Minibinder design against a Bacillales winged helix-turn-helix regulator

The target was a winged helix-turn-helix transcriptional regulator from Bacillales.

Target sequence: MKIVPDQCQVSQAMDVIIGKWKLAILLHLLAHGPTRFGALQRAVPAVTPKVLTQQLRELEEEDIINRNVYPENPPKVEYDISTYGQSLEPILNAMHQWGLDHMAYKQTRDKKEDNGV

Starting binder: SSSSSGLARRIREVEAEEAARMQELAEYLADLRRAFGGDLGPEYDEAYDRVMDKMHEIALEYDDKLEALERAAQ

Structure prediction before any mutation:
Amino acid sequence: MKIVPDQCQVSQAMDVIIGKWKLAILLHLLAHGPTRFGALQRAVPAVTPKVLTQQLRELEEEDIINRNVYPENPPKVEYDISTYGQSLEPILNAMHQWGLDHMAYKQTRDKKEDNGV
Amino acid sequence: SSSSSGLARRIREVEAEEAARMQELAEYLADLRRAFGGDLGPEYDEAYDRVMDKMHEIALEYDDKLEALERAAQ
């Protein structure tokens, strides 16, 4: 598939998932399945409950995650990746693999420059 | 103008109210941790998660309040 630069579909997709917290949330939910709000807060370092709530609302608005509310006092809330949101998994896996390959490339490049000094 | 300044002040008041409620729960969490000592097993995790559920409910409540306030000012 040939990407046309002025169509910005890649940029729009990145806007949905890019952010200090959103990738960590998505990776956790993909790896662990349904997760209670407090467990998410513990898994995403240094996030406050206020900021975490906002990030989750934004992902839910995009239909990427589901919010499941169970009647308790206070209500117990869990999040999971929606069926639609699961389509992100192969994309995130490819990005992860590229990141690993890129690090290896740089290490090889840096060793050649050290030897040439 | 005073209407723009009035909205900004009411937004700050709502945010301060939320922050005060969050602070009370944060202090309760500190007390909870002390009450369990170093025993941070499943009973502590459940108690902690109930407080987190409450903080989440409050955050959602105040997000709705702020949205309603902004809509009323339009």

Every structure and binding outcome described here was predicted by computer rather than measured.

The first candidate combined E18Q and D49A. Binder E18, in helix 1, had formed a salt bridge with target K50, and D49, in helix 2, with target R42. The model estimated that the swaps left binding about the same, and neither was kept. Both bridges disappeared, but binder D45 took over at R42, possibly compensating.

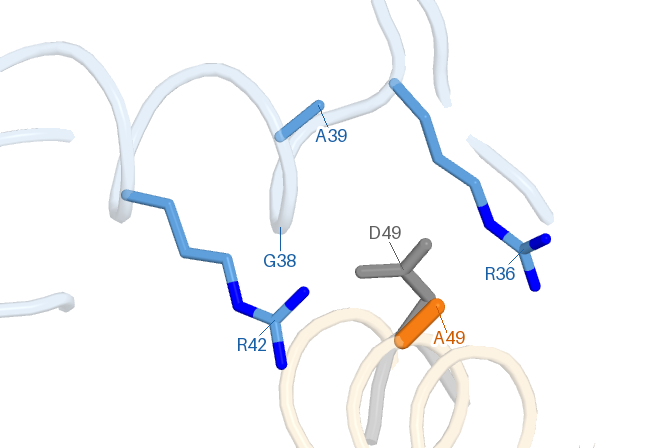
D49A near target R36 and R42, with the old side chain gray, the new one orange and target residues blue. In every panel, a dashed line is a polar contact in that particular model; the discussion ignores those that don't recur across predictions.

Next came R50N and A59G in helix 2. Binder R50 had grazed target R36 and P74, while A59 lay against target K50 and T53. The pair hurt predicted binding and was dropped. N50 hydrogen-bonded to R36, but G59 only brushed T53. Losing the alanine methyl may have loosened both the packing and the helix.

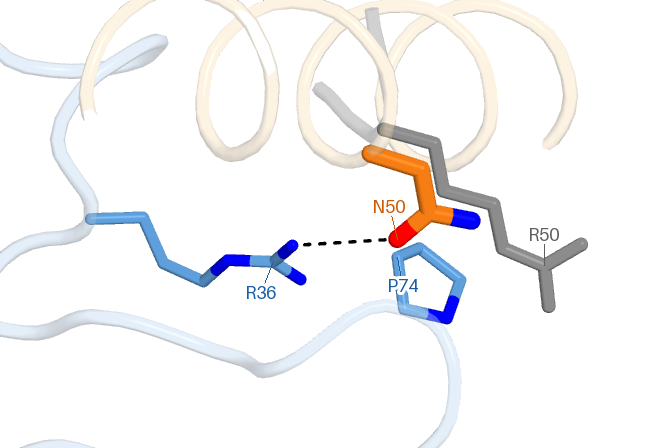
R50N near target R36 and P74.

E46D and L60K changed a binder glutamate paired with target R36 and a leucine resting on target T53 and R67. After these swaps, predicted affinity was far lower. D46 scarcely reached R36, and K60 placed a positive charge near target R57, where it was probably repelled.

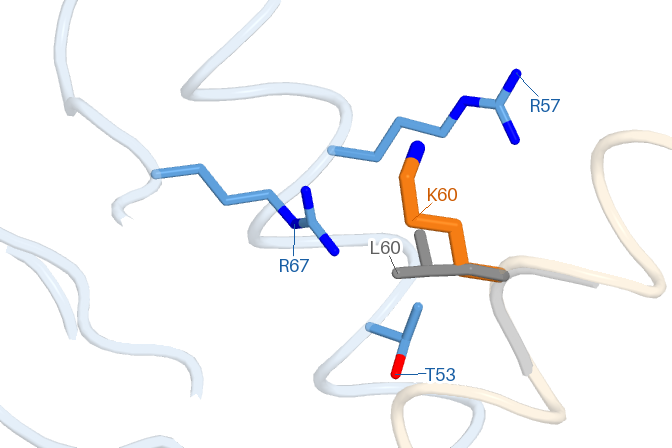
L60K among target T53, R57 and R67.

Y48N and M52V were tried together. Binder Y48 had hydrogen-bonded to target Q41 and leaned on R42, and M52 had covered target G38, Q41 and P49. Modeled binding deteriorated. N48 made no lasting contact, and V52 touched target F37 instead. Valine's branched side chain suits helices poorly and may have contributed.

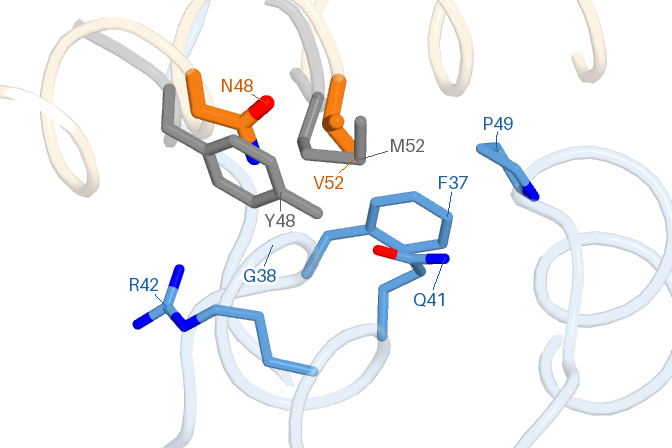
M52V and Y48N beside target F37, G38, Q41, R42 and P49.

Another candidate carried D53N and K54F. Binder D53 had formed a salt bridge with target R36, and K54 had rested on target P74. When the pair was modeled, the complex was destabilized. Both new residues touched P74, and N53 hydrogen-bonded to the target's P75 backbone, but this apparently could not replace the charge pairing with R36.

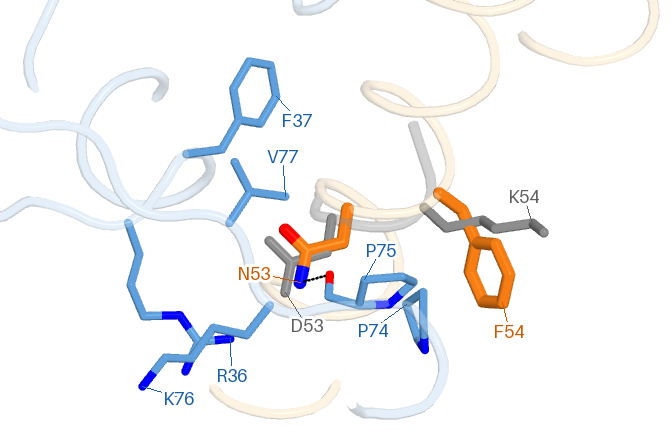
D53N and K54F near target R36, P74 and P75.

M52W and D53L replaced the binder methionine over target G38, Q41 and P49 and the aspartate paired with target R36. With these swaps, the predicted complex weakened greatly. The model could not place the binder reliably, leaving no contacts to interpret. Crowding by tryptophan and loss of the acid were both plausible causes.

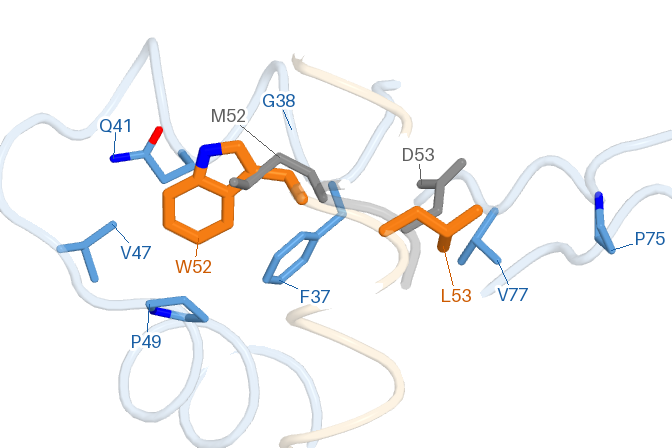
M52W and D53L near target F37, G38, Q41, P49 and P75.

A26Y, at a helix 1 position with no lasting target contact, was combined with E46D, which shortened the binder acid paired with target R36. The model estimated little change in binding, and the starting binder remained the working design. Y26 grazed target T48 and P49, and D46 again lost the salt bridge. Tolerance of E46D here suggested that L60K had caused most of the earlier drop.

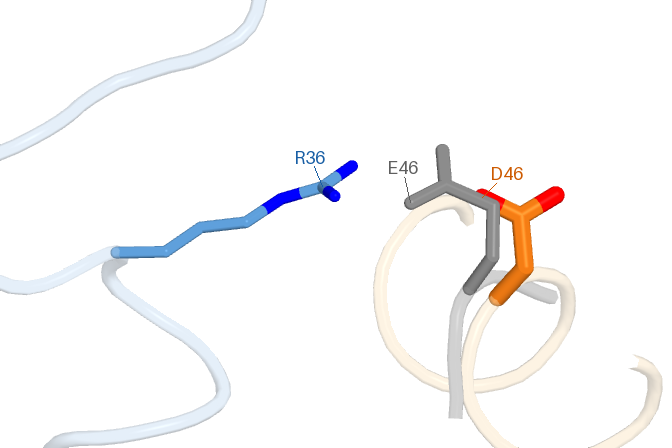
E46D beside target R36.

D53Y and A59T altered the binder aspartate facing target R36 and the alanine against target K50 and T53. The pair severely hurt predicted binding. No dependable binding arrangement emerged. Tyrosine removed a negative charge and both swaps added bulk, so either could have disrupted the fit.

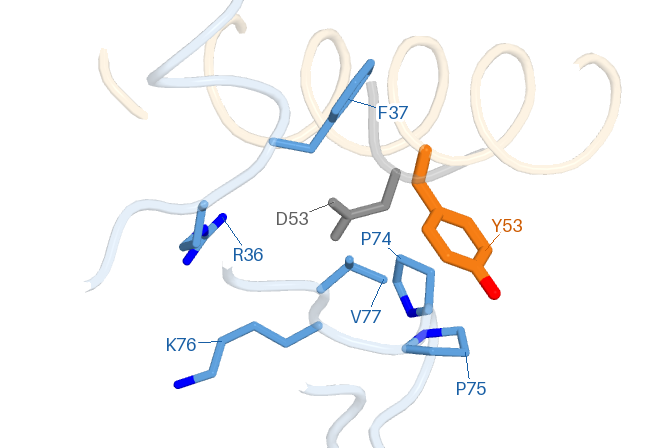
D53Y near target R36, F37, P74 and P75.

A8R changed a helix 1 residue away from the interface, while Y48A removed the binder ring contacting target Q41 and R42. After these swaps, predicted affinity was higher, and the candidate became the working design. Neither new residue held a target contact, though binder M52 now also reached target F37. The contacts did not clearly explain the gain, but the tyrosine seemed dispensable.

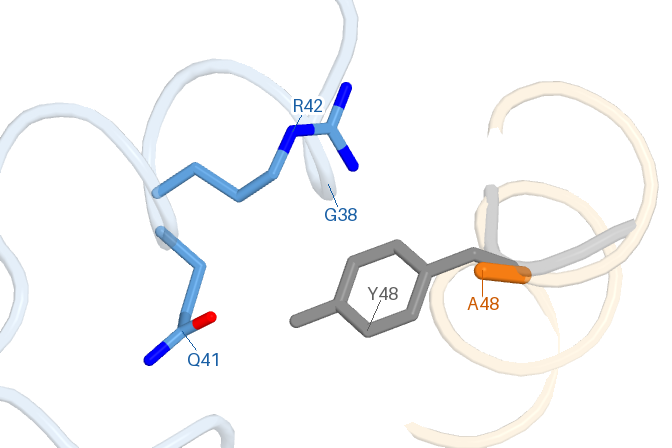
Y48A opposite target G38, Q41 and R42.

H56Y and D63E followed. Binder H56 had nestled among target F37, T53, V77 and Y79, hydrogen-bonding to T53 and Y79, while D63 had paired with target K50 and R57. Modeled binding deteriorated sharply, and the binder's placement became uncertain. Since D63E preserved the charge, the likelier cause was tyrosine overfilling the histidine's pocket.

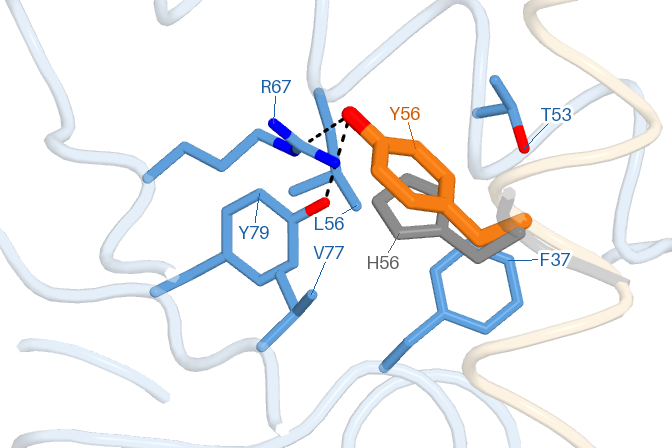
H56Y among target F37, T53, V77 and Y79.

R9E and E57D changed a binder arginine in helix 1 with no stable target contact and a glutamate skimming target P74 and P75. When they were modeled, the complex was essentially unaffected, and neither was kept. Neither new residue engaged the target consistently, suggesting both positions were peripheral.

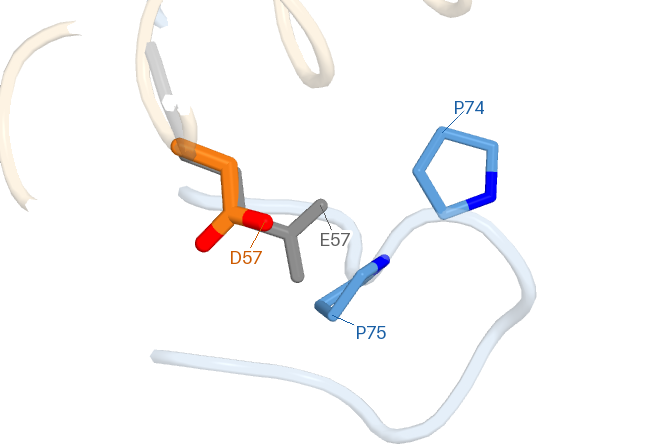
E57D near target P74 and P75.

M52A and E67K replaced the binder methionine covering target F37, G38, Q41 and P49 and a glutamate paired with target R57. With this pair, the predicted complex strengthened, making it the working design. A52 made only light contact, and K67 sat near the like charge of R57. Binder D53 gained contact with target P74, while D63 lost its bridge to target K50. The smaller alanine may have let the helix settle better, but neither swap was tested alone and the contacts offered no clear explanation.

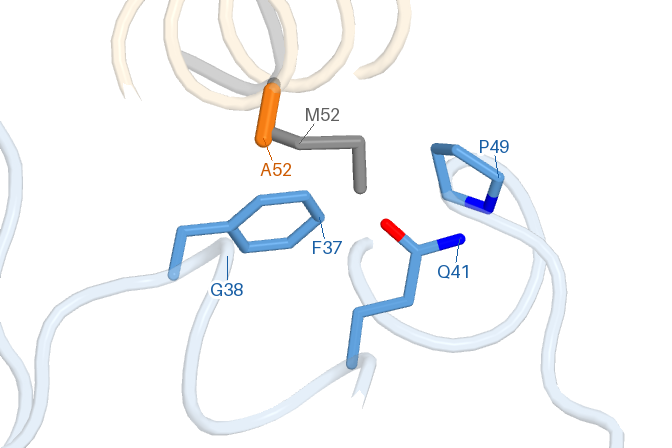
M52A facing target F37, G38, Q41 and P49.

R50I and H56L came next. Binder R50 by then hydrogen-bonded to the target's N73 backbone, and H56 still bonded to target T53 and Y79. The model estimated that the swaps greatly diminished binding, and it found no trustworthy placement. Neither hydrophobic side chain could supply those hydrogen bonds. Together with H56Y, this suggested that the pocket required histidine's particular shape and polarity.

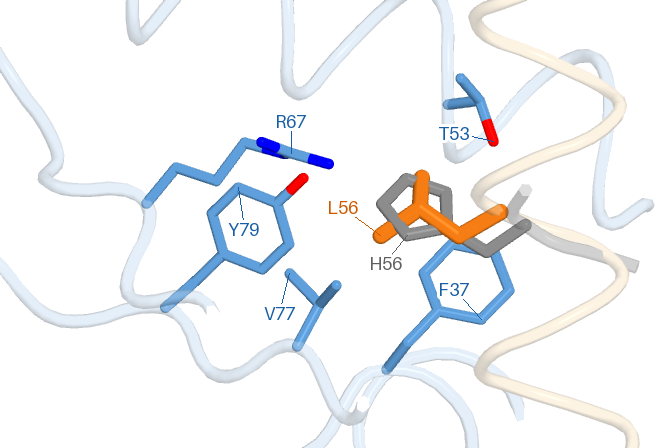
H56L overlaid on the earlier design's pose, among target F37, T53, V77 and Y79.

A48F and M55Q changed a binder alanine with no regular target contact and a methionine lying on target P49. The pair neither helped nor hurt predicted binding appreciably and was set aside. F48 met target G38 and R42, Q55 still touched P49, and binder D45 paired with R42. The added contacts apparently brought little net benefit.

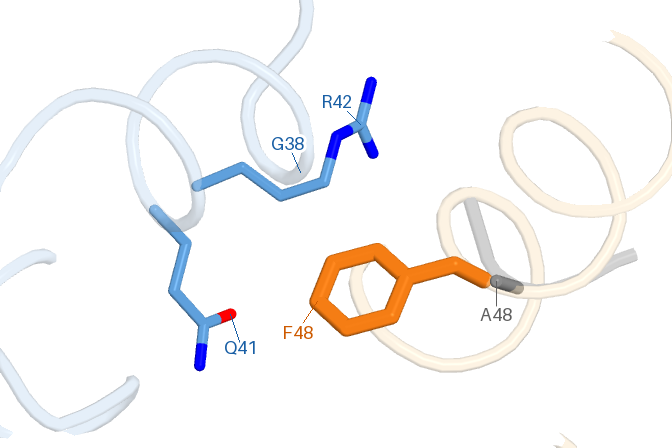
A48F beside target G38, Q41 and R42.

I11V, in helix 1, and D39N, in a binder loop, changed residues that had not engaged the target. Afterward, predicted affinity was about the same, and the working design stood. Both positions stayed off the interface, which probably explained their tolerance of conservative swaps.

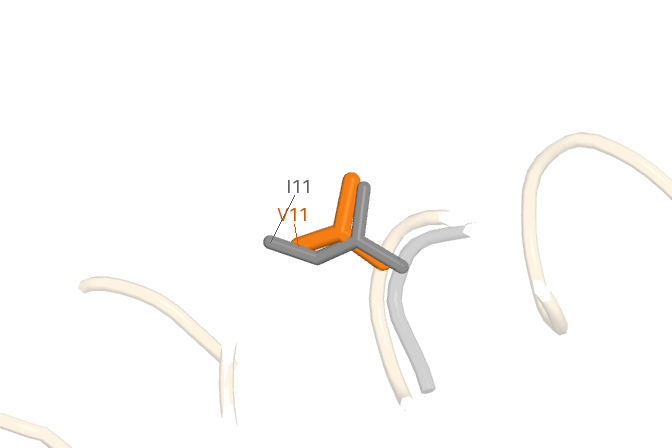
I11V, with no target residue close enough to draw.

L7V, in helix 1, was paired with A48F, and neither old residue had held a target contact. Modeled binding remained comparable, so neither was kept. V7 stayed clear of the target, while F48 again met target G38 and R42 and binder D45 again paired with R42. A ring at position 48 seemed tolerated but unnecessary.

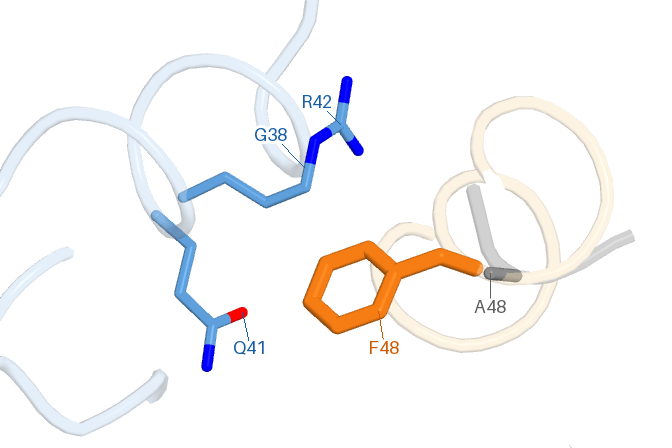
A48F near target G38, Q41 and R42.

The best design carried A8R, Y48A, M52A and E67K. It was predicted to bind far better than the starting binder, with a confidently modeled interface.

Final binder: SSSSSGLRRRIREVEAEEAARMQELAEYLADLRRAFGGDLGPEYDEAADRVADKMHEIALEYDDKLKALERAAQ

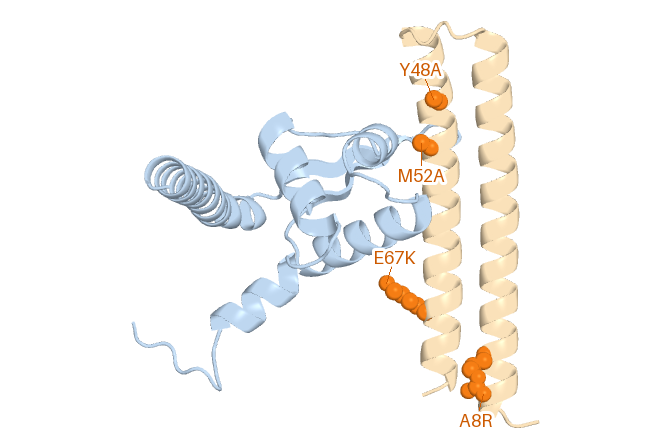
The final complex, with the target pale blue, the binder pale orange and side chains differing from the start shown as orange spheres.

Overall, the predictions favored an interface carried by binder helix 2, with H56 fitted among target F37, T53, V77 and Y79. Around it, they favored a small alanine at 59 against target T53, a nonpolar leucine at 60, and acids facing the target's arginines: D53 at R36, and D63 and D64 at R57. The binder's salt bridges from positions 18, 46, 49 and 67 appeared more expendable. The best design also kept R50 and K54 against the target's N73 and P74 loop and had alanines at 48 and 52.

The predictions argued against replacing binder H56, removing the charge at 53, or putting lysine at 60. Glycine or threonine at 59, valine or tryptophan at 52, and replacements of R50 also appeared only in poorer candidates. Because every candidate carried paired swaps, these preferences for individual positions remained inferences.